A protein surface that mixes greasy side chains with charged and polar ones poses two problems at once: a binder has to cover the hydrocarbon closely, and it has to avoid burying polar groups without a partner. That is the situation on this largely helical face of a UPF0033 domain-containing protein from Sutterellaceae, and the binder here is a nanobody.

The target sequence, which may be one domain of the protein, is: MLDLRGMACPLPVLRTKKALAKKAAGDVVEVLTDDPHAVPDIRLFCEQSGHILVAQEMQADGKTTKHVVKHRP

The starting nanobody is: QVQLVESGGGSVQAGGSLRLSCAASGTTSRLVAMGWFRQAPGKEREGVAALYVASGATYYADSVKGRFTVSLDNAKNTVYLQMNSLKPEDTALYYCAAPRSFPDDILDPGSMDYWGQGTQVTVSA

Here is the predicted structure of the unmutated complex.
């Protein structure tokens, strides 16, 4: 679980990219963000890089989004 | 391959306004960011204003904050730079640029992979 709440664009996507670079194919990284910009940025990053965006789920607080990203094969 | 074509440069008096346009085209359709850079004669190229395409988040050099506005028309793949309250110090060749991947510093020229040919802006006292 990577907690990136309190970080503004572009830090959430850059930290997610860095975390995935340390992972092997099929590994999952879970990321928490509260900057609304992170939602479209992480989606586009996954589309561009080939990593699989498994989920983007608004949390119960109505402010935090959990992103579940699987490292590309 | 991405092609960037700037337009809208010209000469204005101090206090005037100009609007620059940068049209993006090419076989690679998805850009993550686009930005405006400038280079005065004998100076290094510097970041002016840029945005992340998906989120729309914008970033500005301190010297232009409050005077310049960067915006994007996704339907036309075109980024704009509205330049208000121009000063002689803004005189430069203005370039549009885009990175291949998410940049660490969107205003760093070294983070950019695709460049336009530039459009001249001249501000007279």
């Amino acid at each position: 679980m990577l907690d990136l709440r309190g970080m503004a664009c572009p830090l959430p996507v850059l930290r997610t990219k860095k975390a995935l670079a340390k992972k092997a194919a099929g590994d999952v990284v879970e990321v928490l963000t509260d900057d609304p910009h992170a939602v479209p940025d992480i989606r586009l990053f996954c589309e561009q890089s080939g990593h699989i965006l498994v989920a983007q789920e608004m949390q119960a607080d109505g402010k935090t989004t959990k992103h579940v990203v699987k490292h590309r094969p | 391959q991405v092609q960037l074509v700037e337009s809208g440069g010209g000469s204005v008096q101090a206090g005037g306004s100009l609007r620059l346009s940068c049209a993006a085209s090419g076989t690679t359709s998805r850009l993550v960011a686009m930005g405006w850079f400038r280079q005065a004669p004998g100076k290094e190229r510097e970041g002016v204003a840029a945005l992340y395409v998906a989120s729309g988040a914008t970033y500005y050099a301190d010297s232009v904050k409050g005077r310049f506005t960067v915006s994007l028309d996704n339907a036309k793949n075109t980024v704009y730079l509205q330049m208000n309250s121009l000063k002689p110090e803004d005189t430069a060749l203005y370039y549009c640029a885009a990175p291949r991947s998410f940049p660490d510093d969107i205003l760093d020229p070294g983070s950019m992979d695709y460049w336009g040919q530039g459009t001249q802006v001249t501000v007279s006292a």

Every structure and effect below is computed, so treat them as plausible predictions that no measurement has checked. Numbering runs sequentially along each chain, with no antibody scheme. Residues belong to the nanobody unless I assign them to the target. Each variant is built on and compared with the best design so far, the incumbent.

R30Y/Y52A/A57V is predicted to bind more weakly than the starting design. It swaps a charge for a ring in CDR1, and removes a ring and adds a branched side chain in CDR2. Neither design settles into a reliable pose, so there are no contacts to explain the difference.

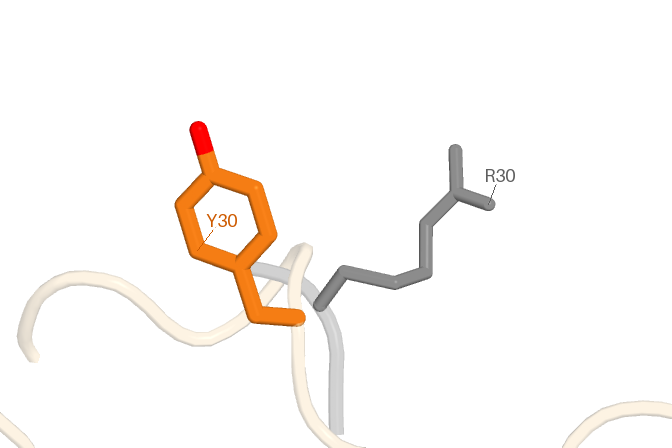
R30Y, with the old binder laid onto the new pose and no target residue near enough to draw; in close-ups the old side chain is gray, the new one orange and target residues blue. These views use one predicted model apiece and draw its polar contacts as dashes; the text counts only contacts that most of the models share.

F102L/P103R/D104E is also predicted to weaken binding. Three neighbors in CDR3 change together, losing an aromatic ring, replacing a proline with a positive charge and lengthening an acid. The pose remains uncertain, and no one substitution can be blamed.

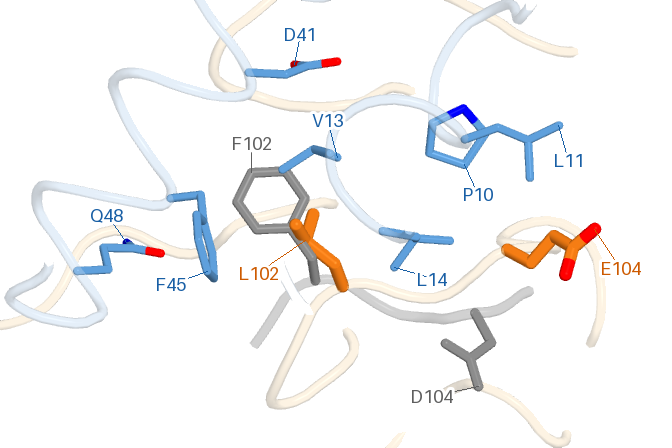
F102L and D104E, with target residues Pro10, Leu11, Val13, Leu14, Asp41, Phe45 and Gln48.

P103V is predicted to strengthen binding and becomes the incumbent. A credible pose now appears, although Val103 only grazes the target's Pro10 and Leu14. So little contact suggests an indirect benefit: proline restricts the backbone, and replacing it may let CDR3 arrange its other side chains against the target.

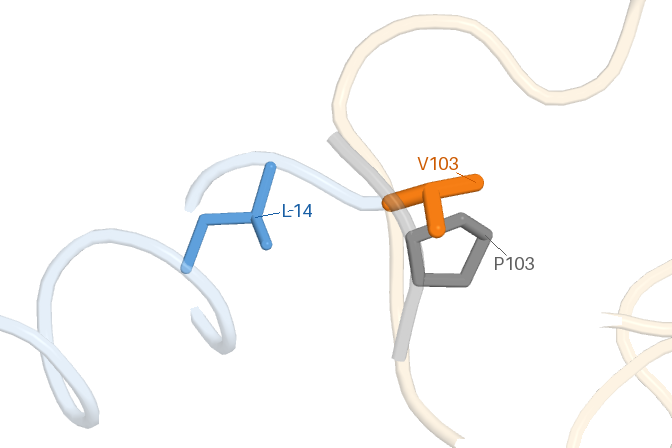
P103V, with the target's Leu14.

With Y52F/D104E, the nanobody is predicted to bind more tightly, and both substitutions are carried forward. In CDR2, Phe52 lies against the target's Cys9 and Pro10 as the tyrosine did, but without a hydroxyl to accommodate beside that nonpolar loop. Asp104 rested on the target's Leu14, while the longer Glu104 reaches Leu11 as well, presumably using its extra methylene. Ser101 also gains a hydrogen bond to the target's Lys17. Either substitution could account for the improvement.

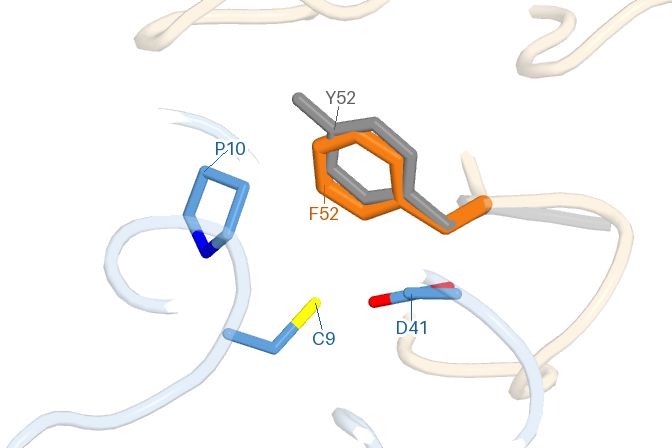
Y52F, with target residues Cys9, Pro10 and Asp41.

F102M is predicted to bind far worse. In the incumbent, Phe102 sits against the target's Val13, Asp41 and Phe45, bridging two helical stretches, and with methionine there is no longer a dependable pose. Since this is the only change, the ring evidently matters. Methionine is hydrophobic too, but a flexible chain probably cannot replace a broad, rigid aromatic face here.

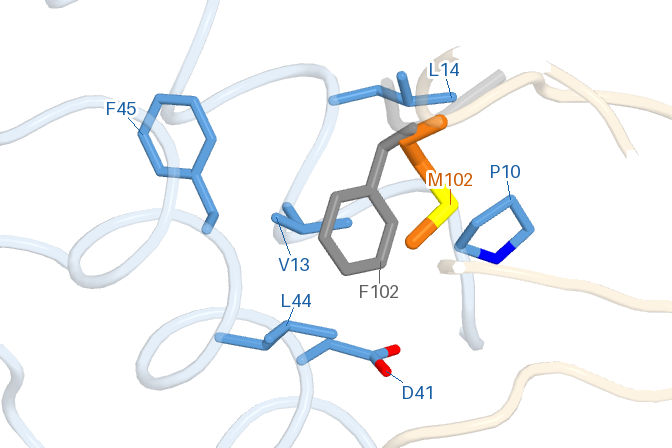
F102M, with target residues Pro10, Val13, Leu14, Asp41, Leu44 and Phe45.

S55V/Y59W is predicted to weaken binding greatly. Ser55 in CDR2 lies against the target's His37 and hydrogen bonds to its Asp41. Val55 touches the target's His37 and Pro40 but has no hydroxyl to offer the acid. Tyr59's hydrogen bond to the backbone of the target's Cys9 gives way to a glancing tryptophan contact, and Ala57 comes off the target's His37. With two hydrogen bonds lost together, this variant cannot tell us which matters more.

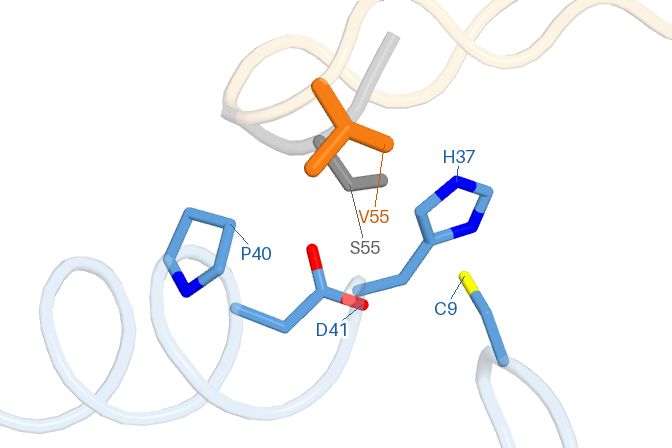
S55V, with target residues Cys9, His37, Pro40 and Asp41.

S29F/S55N is likewise predicted to bind much more weakly, and its pose is unreliable. Ser29 in CDR1 only brushed the target's Gln48, so phenylalanine puts a large ring at the edge of the site. Asparagine at 55 can still donate a hydrogen bond, but it may be too long for the space serine occupies by the target's His37 and Asp41. The two effects cannot be separated.

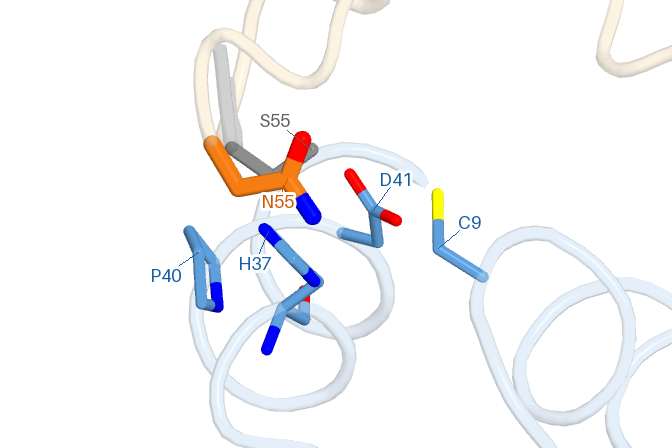
S55N, with the variant laid onto the earlier design's pose, and target residues Cys9, His37, Pro40 and Asp41.

R30S/P99G/S101E is predicted to bind better and takes over as the incumbent. Arg30 leaned on the target's Leu44, whereas Ser30 and its neighbor Ser29 both make backbone hydrogen bonds to the target's Gln48. Removing the long arginine may let CDR1 settle closer. In CDR3, position 99 has no lasting contact as either proline or glycine, and Glu101 gives up the serine's hydrogen bond to the target's Lys17 without forming a steady salt bridge. The visible gain is in CDR1, though changes in loop flexibility or charge could contribute.

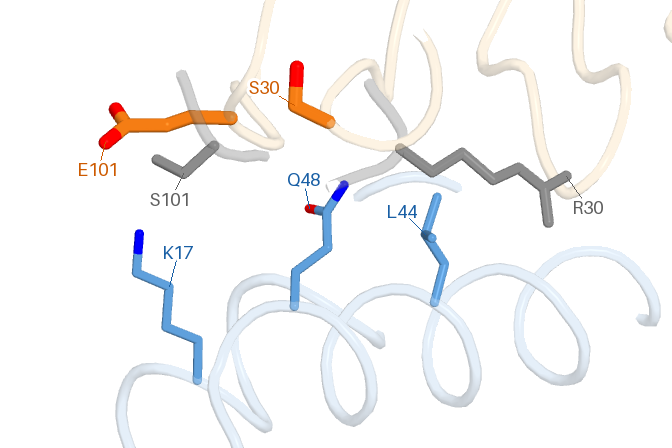
R30S and S101E, with target residues Lys17, Leu44 and Gln48.

For L31I/V32F/A54L, the prediction is much weaker binding, with no trustworthy pose. All three positions face the target's Leu44: Leu31 skims it and nearby Gln48, Val32 rests on it, and Ala54 fits against both it and Pro40. Larger hydrophobic groups might seem a natural match, but enlarging two side chains that already make contact probably overfills the space.

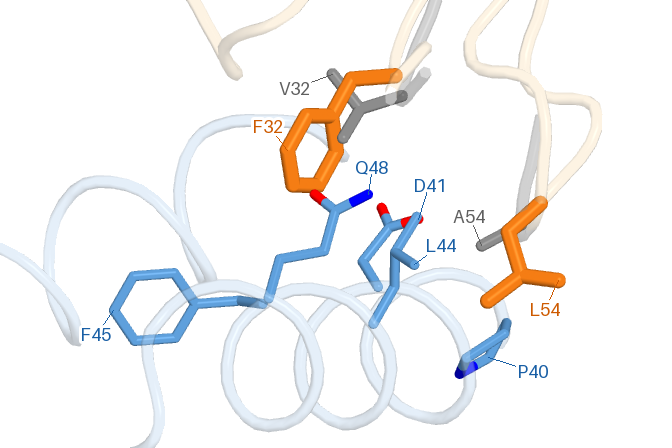
A54L and V32F, with target residues Pro40, Asp41, Leu44, Phe45 and Gln48.

A54V/E104D is predicted to bind far worse. Val54 meets the same target residues as alanine, Pro40 and Leu44, but Val32 loses the target's Leu44 and Ser29 loses its backbone bond to the target's Gln48, as though the added bulk pushes CDR1 away. Meanwhile, Asp104 only grazes the target's Pro10 and Leu14, where glutamate lay against Leu11 and Leu14. Both substitutions are plausible causes.

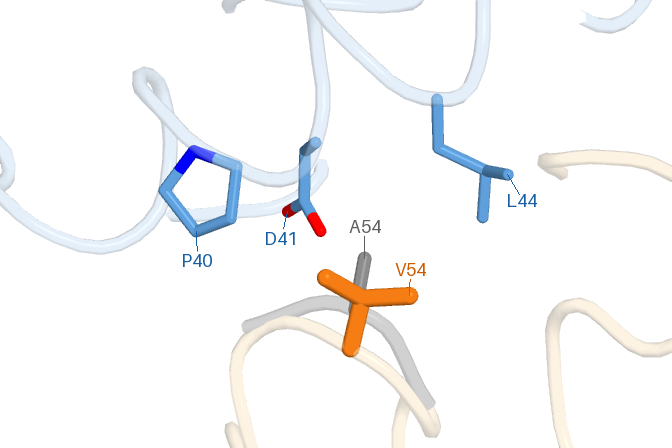
A54V, with target residues Pro40, Asp41 and Leu44.

S30T/S55I/E104M is predicted to weaken binding sharply, leaving the pose unresolved. Threonine adds a branch where Ser30's backbone binds the target's Gln48, isoleucine removes the hydroxyl that serves the target's Asp41, and methionine replaces the acid lying on the target's Leu11 and Leu14. Losing the hydroxyl while adding bulk at 55 is a reasonable suspect, but it is not isolated.

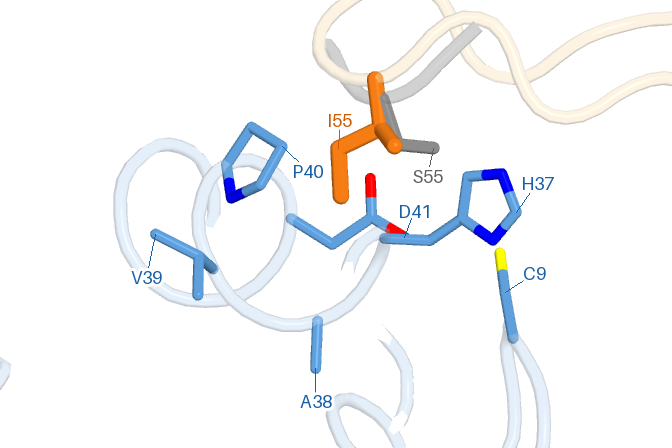
S55I, with the variant laid onto the earlier design's pose, and target residues Cys9, His37, Ala38, Val39, Pro40 and Asp41.

Y59W/V103L is predicted to bind about as well as the incumbent, which stays. Trp59 trades tyrosine's hydrogen bond for packing on the target's Cys9 and Pro10, and Leu103 just brushes the target's Leu14. Phe52 picks up contact with the target's Asp41, and Phe102 a backbone hydrogen bond to its Lys17, with no net benefit. Tryptophan being tolerated here points toward S55V as the trouble in S55V/Y59W, although the backgrounds differ.

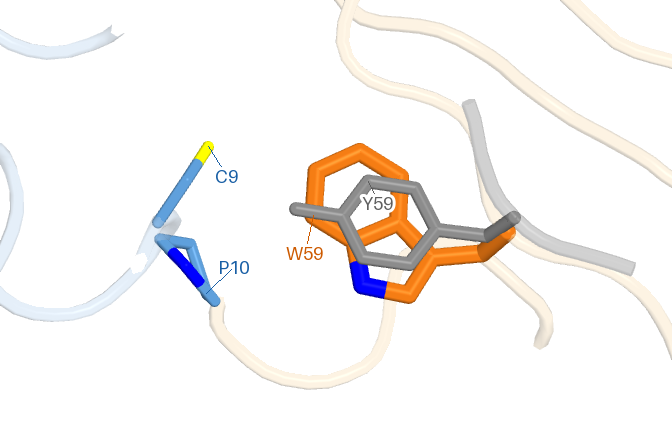
Y59W, with target residues Cys9 and Pro10.

F52I/F102Y/E104L is predicted to bind much worse, and no clear pose survives. Isoleucine removes the flat ring from the target's Cys9 and Pro10, while leucine removes the charge at 104. Tyrosine keeps the ring at 102 but adds a hydroxyl among the target's Val13, Asp41, Leu44 and Phe45, where there may be no room for it. Any of the three could be responsible.

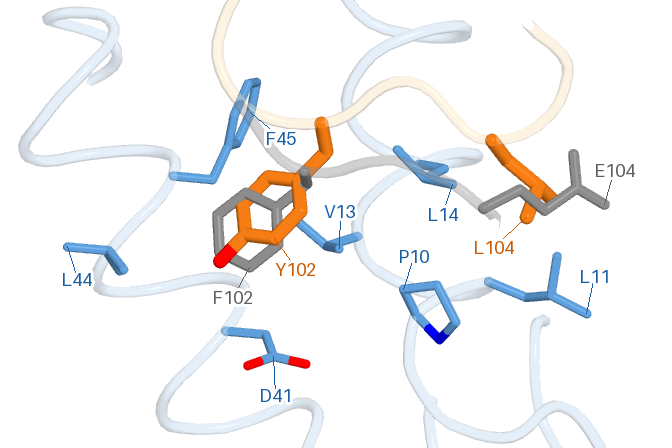
F102Y and E104L, with target residues Pro10, Leu11, Val13, Leu14, Asp41, Leu44 and Phe45.

V103Y leaves predicted binding essentially unchanged and is not kept. Tyrosine touches the target's Pro10 and Leu14 as lightly as valine does, and Phe102 slips off the target's Leu44. That valine, leucine and tyrosine all do about equally well supports the idea that the earlier gain came from removing proline.

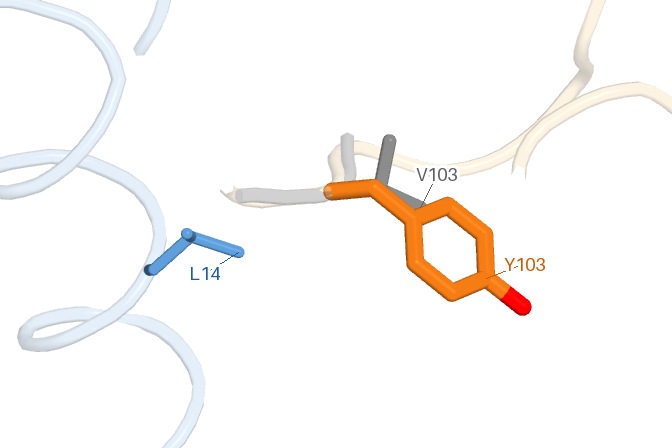
V103Y, with the target's Leu14.

S55T is predicted to weaken binding severely, and the pose becomes uncertain. Threonine keeps the hydroxyl that could bond to the target's Asp41 and adds only a methyl group, so hydrogen bonding ability alone is not enough. The likely explanation is that the space beside the target's His37 and Asp41 accepts nothing larger than serine, which also fits the valine, asparagine and isoleucine variants.

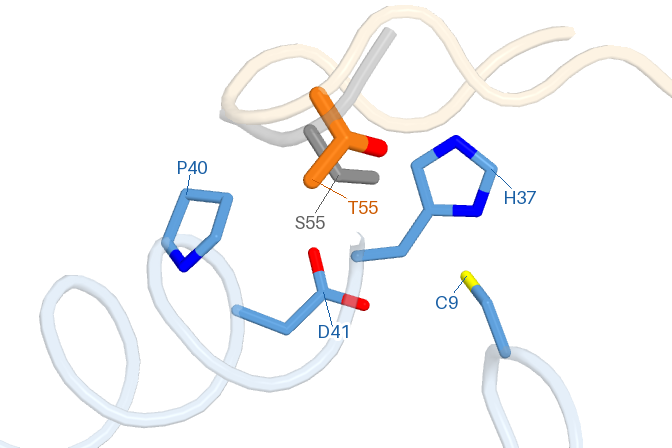
S55T, with target residues Cys9, His37, Pro40 and Asp41.

S29D/Y59F is predicted to bind more tightly and becomes the incumbent. Asp29 keeps the hydrogen bond to the target's Gln48, which runs through the backbone and so does not require serine. Phe59 packs against the target's Cys9 in place of tyrosine's hydrogen bond to that residue's backbone. That bond is evidently dispensable, and nonpolar contact may suit this loop just as well. The contacts do not reveal which substitution supplies the gain.

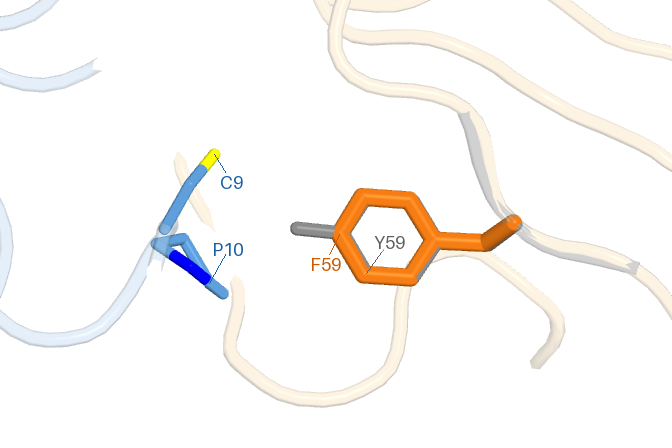
Y59F, with target residues Cys9 and Pro10.

L31S/S55W/E104K is predicted to bind far more weakly, without a convincing pose. Tryptophan is very large for the spot where Ser55 meets the target's His37 and Asp41, and could plausibly explain the result alone. However, the variant also makes position 31 small and polar near the target's Leu44 and Gln48, and reverses the charge of Glu104, which now rests on the target's Leu11.

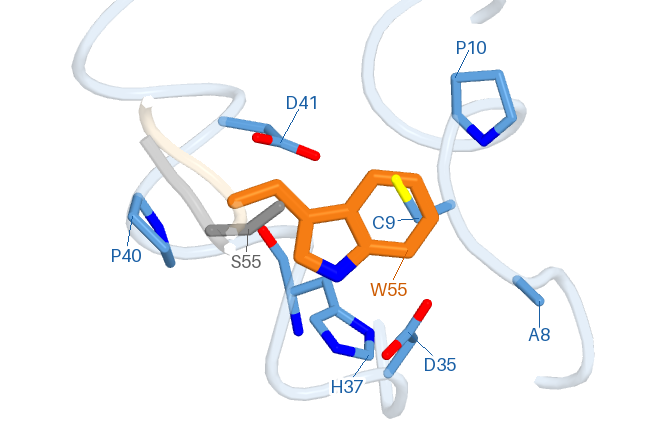
S55W, with the variant laid onto the earlier design's pose, and target residues Ala8, Cys9, Pro10, Asp35, His37, Pro40 and Asp41.

L31A/A54P is predicted to weaken binding substantially. Ala31 skims the target's Leu44 and Gln48 as leucine did, and Pro54 adds the target's Asp41 to the existing Pro40 and Leu44 contacts. Yet Phe59 comes off the target's Cys9, and Phe102 off its Leu44. Proline may distort CDR2, or losing Leu31 may remove internal support for the loops. Either way, an extra local contact comes with losses elsewhere.

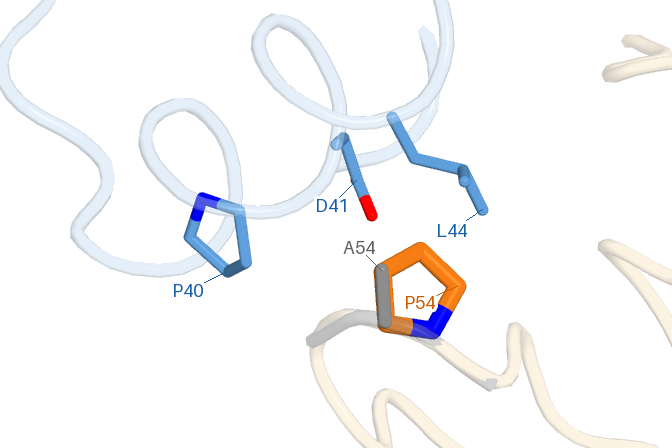
A54P, with target residues Pro40, Asp41 and Leu44.

The best design overall is therefore the S29D/Y59F incumbent, carrying S29D/R30S/Y52F/Y59F/P99G/S101E/P103V/D104E relative to the start. It has a confidently modelled interface and is predicted to bind far better than the starting nanobody.

Its sequence is: QVQLVESGGGSVQAGGSLRLSCAASGTTDSLVAMGWFRQAPGKEREGVAALFVASGATFYADSVKGRFTVSLDNAKNTVYLQMNSLKPEDTALYYCAAGREFVEDILDPGSMDYWGQGTQVTVSA

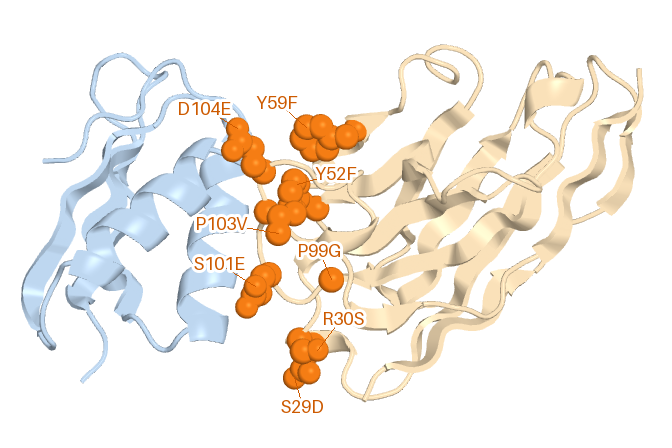
The whole final complex, with the target pale blue, the binder pale orange and side chains that differ from the start as orange spheres.

For this target, the predictions favor an aromatic anchor alongside small, closely fitting residues. The best-supported requirements are phenylalanine at 102, against the target's Val13, Asp41, Leu44 and Phe45, and serine at 55, lying on the target's His37 and hydrogen bonding to its Asp41. Even a conservative single substitution at either position is predicted to be very costly.

The remaining preferences rest largely on combined substitutions. Phe52 and Phe59 cover the target's Cys9 and Pro10 loop, with Ala57 tucked against its Cys9 and His37. Ala54 and Val32 are compact enough to fit around the target's Leu44. The backbone at Asp29 and Ser30 binds the target's Gln48, and Glu104 reaches its Leu11.

The predictions argue against proline at 103, although that position otherwise accepts several sizes of side chain. They also discourage anything larger than serine at 55, losing the ring at 102 and, less certainly, adding bulk at 32 or 54. Although much of the site is greasy, extra hydrophobic bulk is not generally rewarded, and the favored side chains are those that let all three loops sit on the target together.